Engineer: The target is nitrogen regulatory protein P-II from Syntrophus: MMKMLMIVYAETVDQDVMAALAQVDIKKFIKMERVMGRSPEIENMAQEGSIYWTEKYILLMLAVKDEEVQNVTDMFRKLKKEHPVKGGYHVFVVPMEQLL
The starting binder is a nanobody, numbered sequentially: QVQLQESGGGSVQAGGSLRLSCVASGSTGIFVIMDWYRQAPGKQRELVAGILYSGRAHYGDFVKGRFTISRDNAKNTVYLQMDSLKPEDTAVYYCAAIRTSGGGPFDYYWGHGTQVTVSS

The two are predicted to dock like this:
């Protein structure tokens, strides 16, 4: 059984995110760069008055087996808690069905 | 089969400096996070500093600019430069690391610890 992980983070930590994922068995991988986003963590870092965010985000879409989900999410929990970054780390686990 | 070995501990007068080293062996994987923790007698273990693969560092609030963490990825080694040492820094200092692995859980590997003693 597979899940889709959607992971959003600031581009400034991309090297560390790629390192964290380097040996995860990822079946499908899409990386979207230069994603603009808005979140409470960005607003708490005092970016005021803008009608759009100047932070550059990266969005990953990763298809992984169920057995990998907790390993990946636990890594990002540790990153978020111990090594916080502007914009934060956002991880969503989405049920998936691949029809083609 | 991952082993972490700390070195560089010892006794020093208040205001002095020590440099701790920790070498990770028994693995060809990437150590994404390498951390220093400390534990004084009767106290809980606490994070001193951590460093990501890129060199991005984070420090416990009590460090207040006195310590510097660094790493050498080619040698799987993390360092802690400790300056302006105070008696309250007396503790056993532990190295910890998280390695990526093919299909395995992400968990900390721990060293055996090195004693740091700071006298008045």
């Amino acid at each position: 059984m597979m899940k889709m992980l959607m992971i959003v983070y600031a581009e400034t930590v991309d090297q560390d995110v790629m390192a964290a994922l380097a040996q995860v068995d990822i079946k499908k991988f899409i990386k979207m760069e230069r994603v603009m986003g808005r979140s409470p963590e960005i607003e708490n870092m005092a970016q005021e008055g803008s009608i759009y965010w100047t932070e550059k985000y990266i969005l990953l879409m990763l298809a992984v087996k169920d057995e990998e989900v907790q390993n990946v999410t636990d890594m990002f929990r540790k990153l978020k808690k111990e090594h916080p970054v502007k914009g934060g780390y956002h991880v969503f686990v989405v049920p998936m069905e691949q029809l083609l | 089969q991952v082993q972490l070995q700390e070195s560089g501990g010892g006794s020093v007068q208040a205001g002095g400096s020590l440099r701790l080293s920790c070498v990770a062996s028994g693995s060809t994987g990437i150590f994404v996070i390498m951390d220093w923790y400390r534990q004084a007698p009767g106290k809980q273990r606490e994070l001193v500093a951590g460093i990501l693969y890129s060199g991005r560092a984070h420090y416990g609030d009590f460090v207040k600019g006195r310590f510097t963490i660094s790493r050498d990825n080619a040698k799987n080694t993390v360092y802690l430069q400790m300056d302006s040492l105070k008696p309250e820094d007396t503790a056993v200092y532990y190295c910890a690391a998280i390695r990526t692995s093919g299909g395995g859980p992400f968990d900390y590997y721990w060293g055996h610890g090195t004693q740091v003693t700071v006298s008045s």
Where does it sit?

Analyst: Its CDR loops lie across the target's helices around Asp16 to Ala20 and Asn71 to Glu82, reaching the loop at His83. Every structure and binding outcome here is computed, not measured.

Engineer: Taking that design as the baseline, tell me plainly whether Leu52Asp helps or harms binding.

Analyst: It harms predicted binding. Leu52, in CDR2, rests against the target's Asp16, Leu79 and His83, and the mutant has no reliable pose. Aspartate probably sacrifices hydrophobic contact while bringing like charge near Asp16.

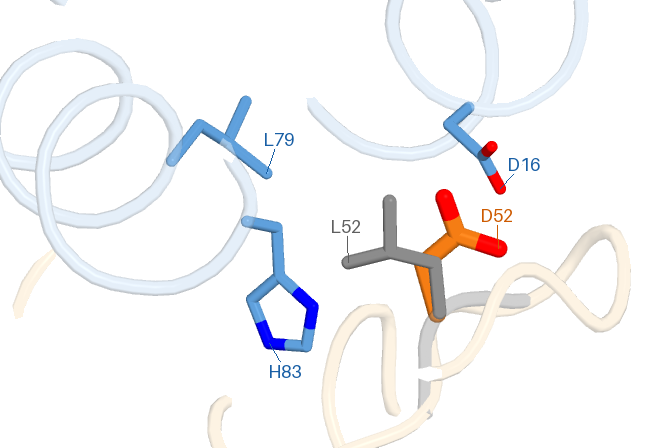
Leu52Asp beside target Asp16, Leu79 and His83, with the old side chain gray, the new orange and the target blue. Each close-up shows one of several predicted models, with close polar atoms joined by dashes; the discussion ignores those that don't recur across predictions.

Engineer: Does Val32Phe improve recognition of the target?

Analyst: No, predicted recognition worsens. Val32, in CDR1, nestles against target Ala20 and Met75. The mutant cannot be placed confidently, perhaps because the ring needs too much room.

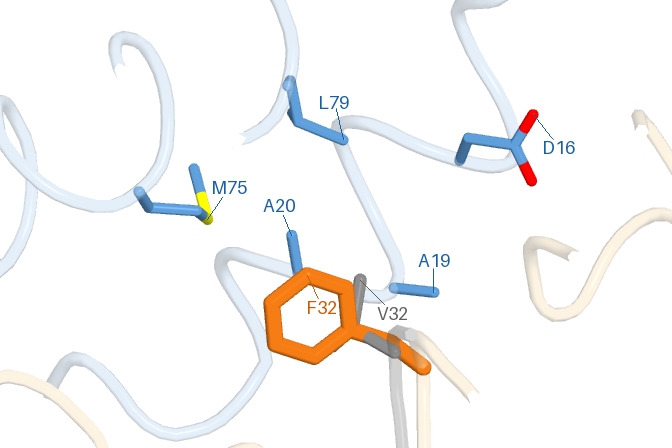
Val32Phe near target Ala20 and Met75.

Engineer: Does Tyr108Thr make a better binder?

Analyst: No, a worse one in the model, with an uncertain pose. CDR3's Tyr108 only grazes target Lys78 and Glu82, so its contacts hardly explain the loss.

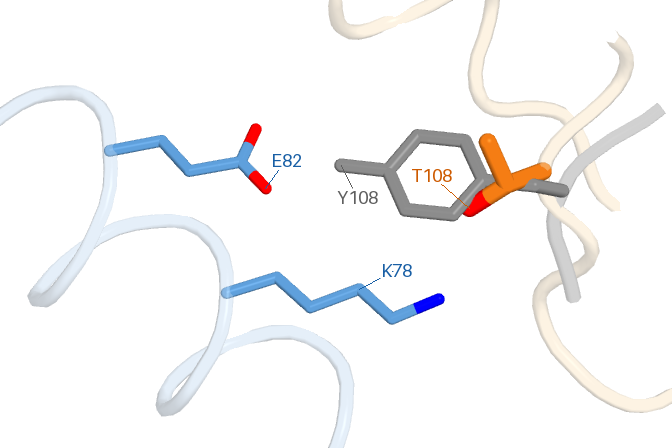
Tyr108Thr near target Lys78 and Glu82.

Engineer: Does the His58Met mutant gain or lose affinity?

Analyst: It loses predicted affinity and has no dependable pose. CDR2's His58 lies against target Glu82 and Pro84, a spot that may prefer a hydrogen-bond donor, which methionine lacks.

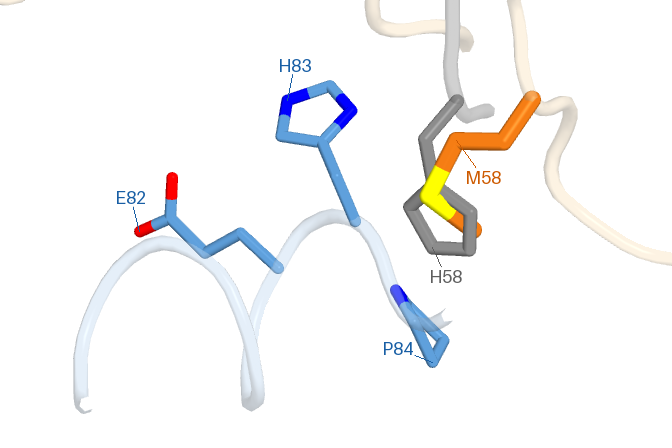
His58Met near target Glu82, His83 and Pro84.

Engineer: Does Gly102Tyr/Gly104Gln/Phe106Tyr help or harm?

Analyst: It is predicted to harm. In the baseline's CDR3, Gly102 brushes target Gln23, Gly104's backbone hydrogen-bonds to Asn71, and Phe106 covers Asn71 and Met75. The bulkier loop finds no convincing placement, but no single replacement can be blamed.

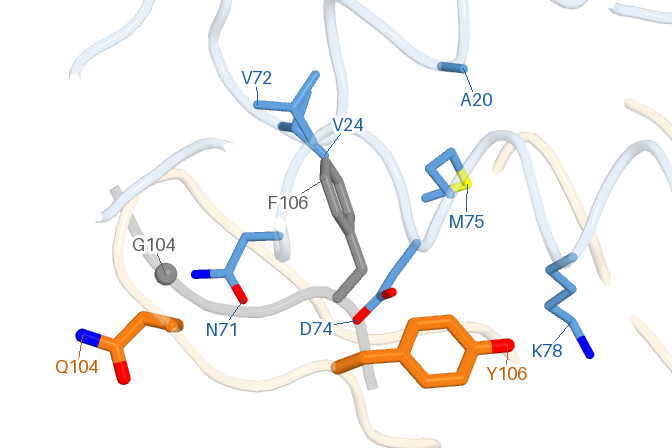
Gly104Gln and Phe106Tyr near target Asn71, Met75 and Lys78.

Engineer: Does Arg56Val improve recognition?

Analyst: Yes, modelled recognition improves. In CDR2, Arg56 leans on target Val13, whereas valine meets His83; a compact, uncharged side chain may fit better there. The backbones of binder Val32 and Ile98 gain hydrogen bonds to Gln23, although contacts including the Gly104 bond to Asn71 disappear. This becomes the baseline.

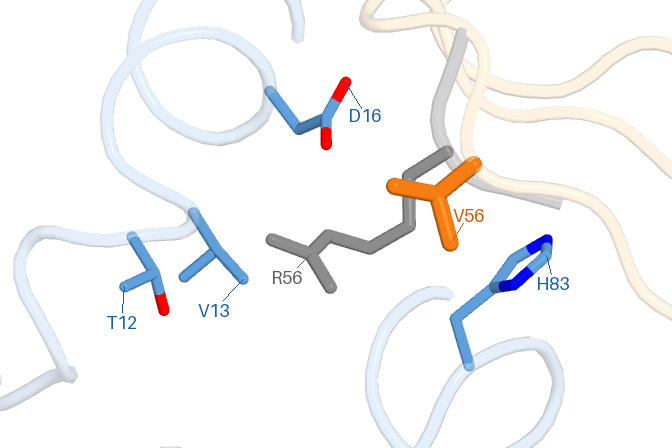
Arg56Val near target Val13 and His83.

Engineer: Does Gly50His make a better binder?

Analyst: No, a far worse one by prediction, with no trustworthy pose. CDR2's Gly50 just reaches target His83, and there may be no space for a ring.

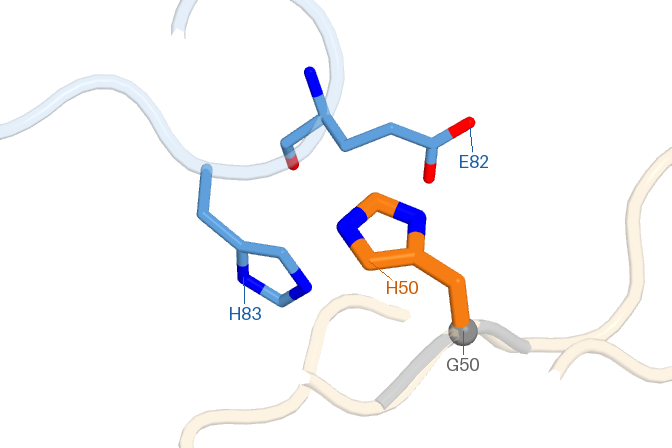
Gly50His near target Glu82 and His83.

Engineer: Does Phe31Trp/Ser101Lys/Gly104Pro gain or lose affinity?

Analyst: It loses much of its predicted affinity, and the pose becomes uncertain. CDR1's Phe31 skims target Gln23, CDR3's Ser101 skims Asn71, and Gly104 has no consistent partner. Altered loop shape could matter, but these contacts identify no culprit.

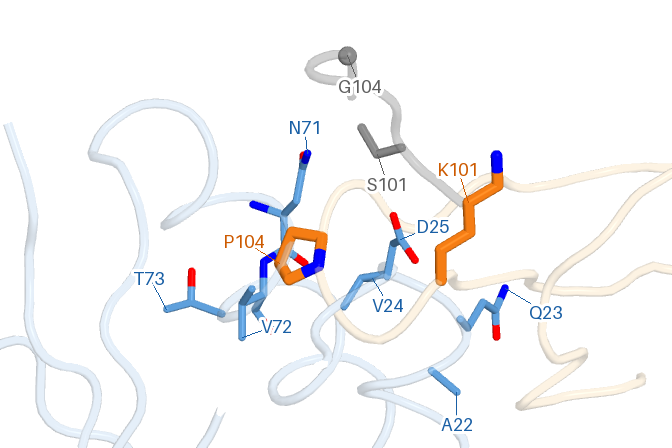
Ser101Lys and Gly104Pro near target Gln23 and Asn71.

Engineer: Tell me plainly whether His58Phe helps or harms.

Analyst: It harms predicted binding severely, leaving no credible pose. In this baseline His58 hydrogen-bonds to target Glu82. Phenylalanine keeps a ring but, like methionine, cannot donate that bond, suggesting polarity matters here.

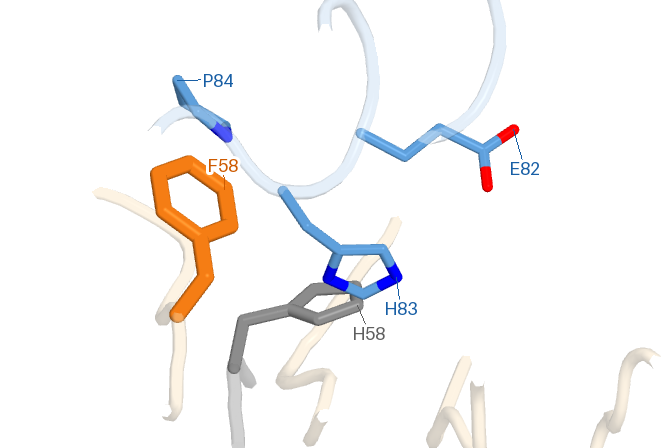
His58Phe near target Glu82, His83 and Pro84.

Engineer: Does Phe106Leu improve recognition?

Analyst: Yes, computed recognition improves. Phe106 now rests on target Lys78, while leucine settles against Asn71, Asp74 and Met75. Binder Thr100 gains contacts, including a hydrogen bond to Ala20's backbone, though the Val32 and Ile98 bonds to Gln23 go. The smaller hydrophobe may seat CDR3 better. The baseline takes this replacement.

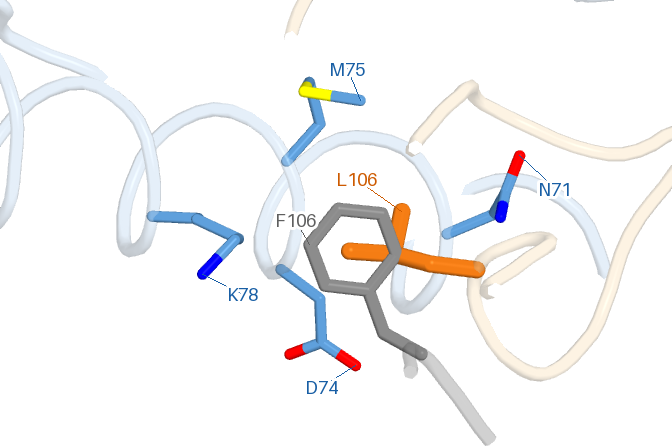
Phe106Leu near target Asn71, Asp74, Met75 and Lys78.

Engineer: Does Val32Ile make a better binder?

Analyst: No, it is predicted to be much worse and cannot be positioned reliably. Val32 sits among target Asp16, Ala19, Ala20 and Met75. Together with phenylalanine, this suggests a tight fit that resists even one extra carbon.

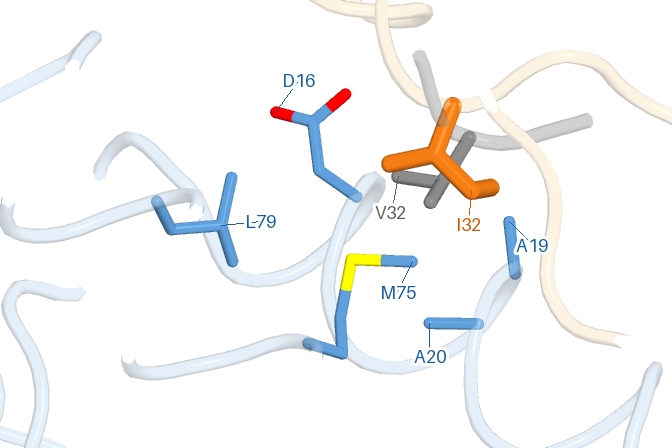
Val32Ile near target Asp16, Ala19, Ala20 and Met75.

Engineer: Does Asp35Asn/His58Gln/Thr100Val gain or lose affinity?

Analyst: It gains predicted affinity, and the pose shifts. CDR1's Asp35 puts negative charge near target Glu82; neutral asparagine lightly touches it. His58, lately just resting on Glu82, gives way to a glutamine that hydrogen-bonds to Glu82's backbone and contacts His83. In CDR3, valine gives up Thr100's bond to Ala20 but lies against Ala20, Met75, Lys78 and Leu79. Less repulsion and better hydrophobic fit are plausible, though the contributions cannot be separated. All three join the baseline.

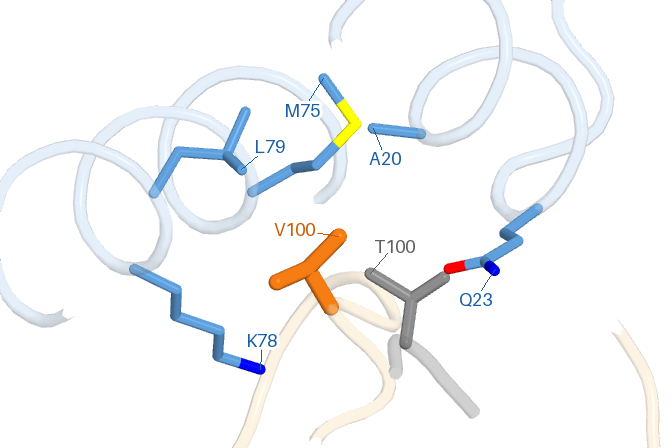
Thr100Val near target Ala20, Met75, Lys78 and Leu79.

Engineer: Does Ser54Pro help or harm?

Analyst: It does great harm in the prediction, and no clear pose emerges. CDR2's Ser54 hydrogen-bonds to target Asp16 through both backbone and side chain. Proline has neither a backbone NH nor a hydroxyl, which likely explains it.

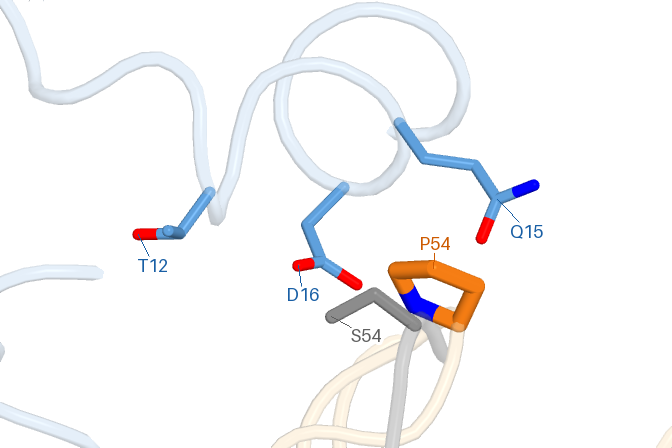
Ser54Pro near target Thr12, Gln15 and Asp16.

Engineer: Does Gly104Arg improve recognition?

Analyst: No, predicted recognition worsens sharply. Gly104's backbone now hydrogen-bonds to target Lys78, whereas arginine holds no lasting contact. Binder Ser101 also loses its bond to Lys78, and Val100 leaves Leu79. The loop may need glycine's small size or backbone freedom.

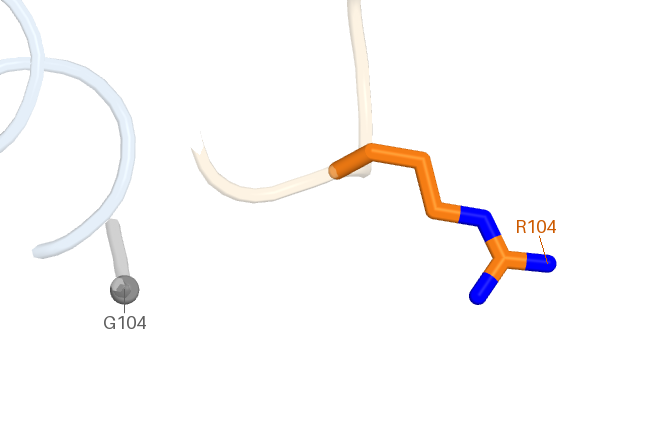
Gly104Arg, with no target residue near enough to draw.

Engineer: Does Val32Asn/Gly102Gln/Gly104Tyr make a better binder?

Analyst: No, a far worse one in the model, without a secure pose. Val32 contacts target Asp16, Ala19 and Ala20, and both glycine backbones bond to Lys78. Polarity beside the alanines or bulk in CDR3 could each be responsible.

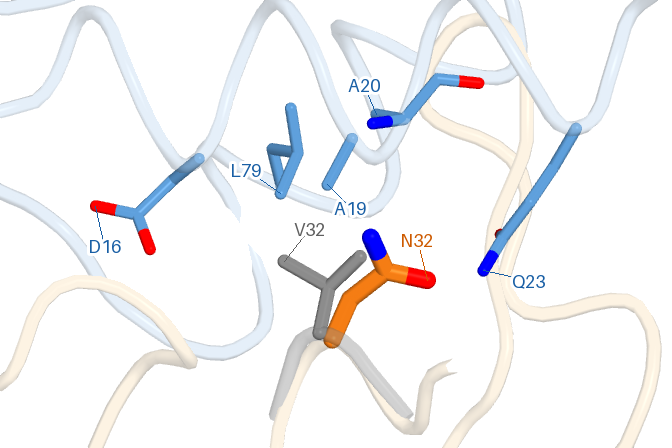
Val32Asn near target Asp16, Ala19 and Ala20.

Engineer: Does Ile51Ser gain or lose affinity?

Analyst: Neither; predicted affinity is about the same. Either residue at this CDR2 position only brushes target His83, so the side chain probably contributes little, though binder Gly103 loses a backbone bond to Asn71. The baseline keeps isoleucine.

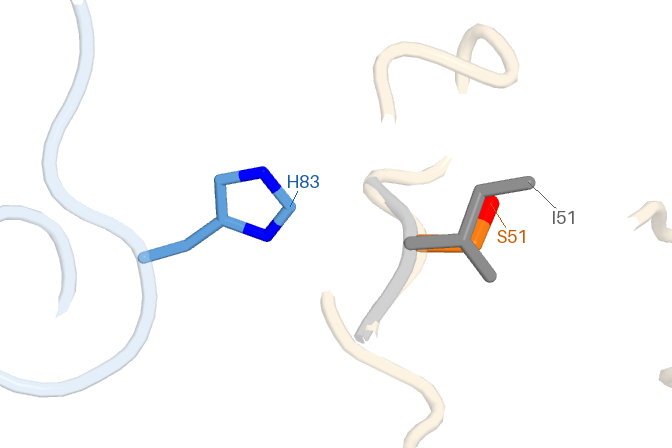
Ile51Ser near target His83.

Engineer: Tell me plainly whether Pro105Gly helps or harms.

Analyst: It helps predicted binding and enters the baseline. Both residues merely graze target Lys78, so the benefit seems indirect, perhaps from a more flexible CDR3. Binder Ile33 gains contact with His83, Val56 with Val13 and Val100 with Gln23, while Val32 leaves Ala19 and Ala20 and Ile30 loses a backbone bond to Gln23.

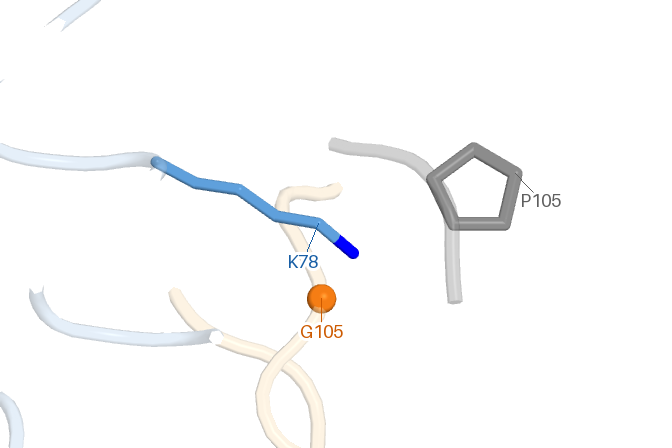
Pro105Gly near target Lys78.

Engineer: Which design is best overall?

Analyst: The one carrying Asp35Asn/Arg56Val/His58Gln/Thr100Val/Pro105Gly/Phe106Leu, predicted to bind far better than the start, with a confidently modelled interface: QVQLQESGGGSVQAGGSLRLSCVASGSTGIFVIMNWYRQAPGKQRELVAGILYSGVAQYGDFVKGRFTISRDNAKNTVYLQMDSLKPEDTAVYYCAAIRVSGGGGLDYYWGHGTQVTVSS

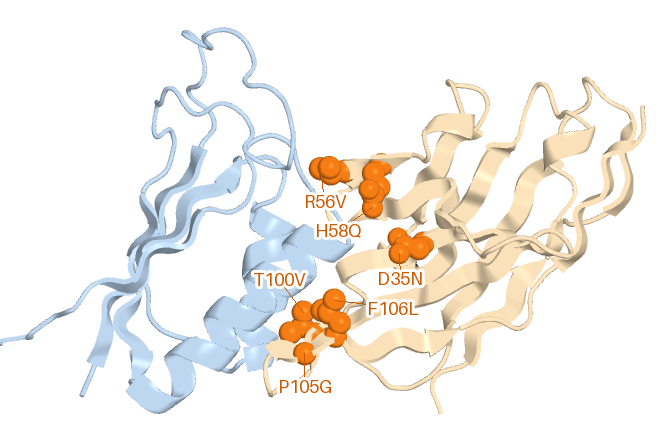
The final complex, target pale blue and binder pale orange, with changed side chains as orange spheres.

Engineer: What does this target want from a binder?

Analyst: The predictions favor hydrogen bonding around two acidic target residues. Asp16 bonds with binder Ser54 and Tyr53's backbone. Glu82 bonds with Asn35, framework Tyr37 and Tyr108, and through its backbone with Gln58.

They also favor modest aliphatic side chains: Val32 against target Asp16, Leu52 against Asp16 and His83, Val56 against Thr12 and Val13, Val100 against Ala20 and Met75, and Leu106, now against Lys78 and Glu82. Glycine suits binder positions 50, 104 and 105.

They argue against enlarging Val32, shortening Tyr108 to threonine, putting proline at 54 or a nonpolar side chain at 58, and probably against placing negative charge beside the target's Asp16 or Glu82.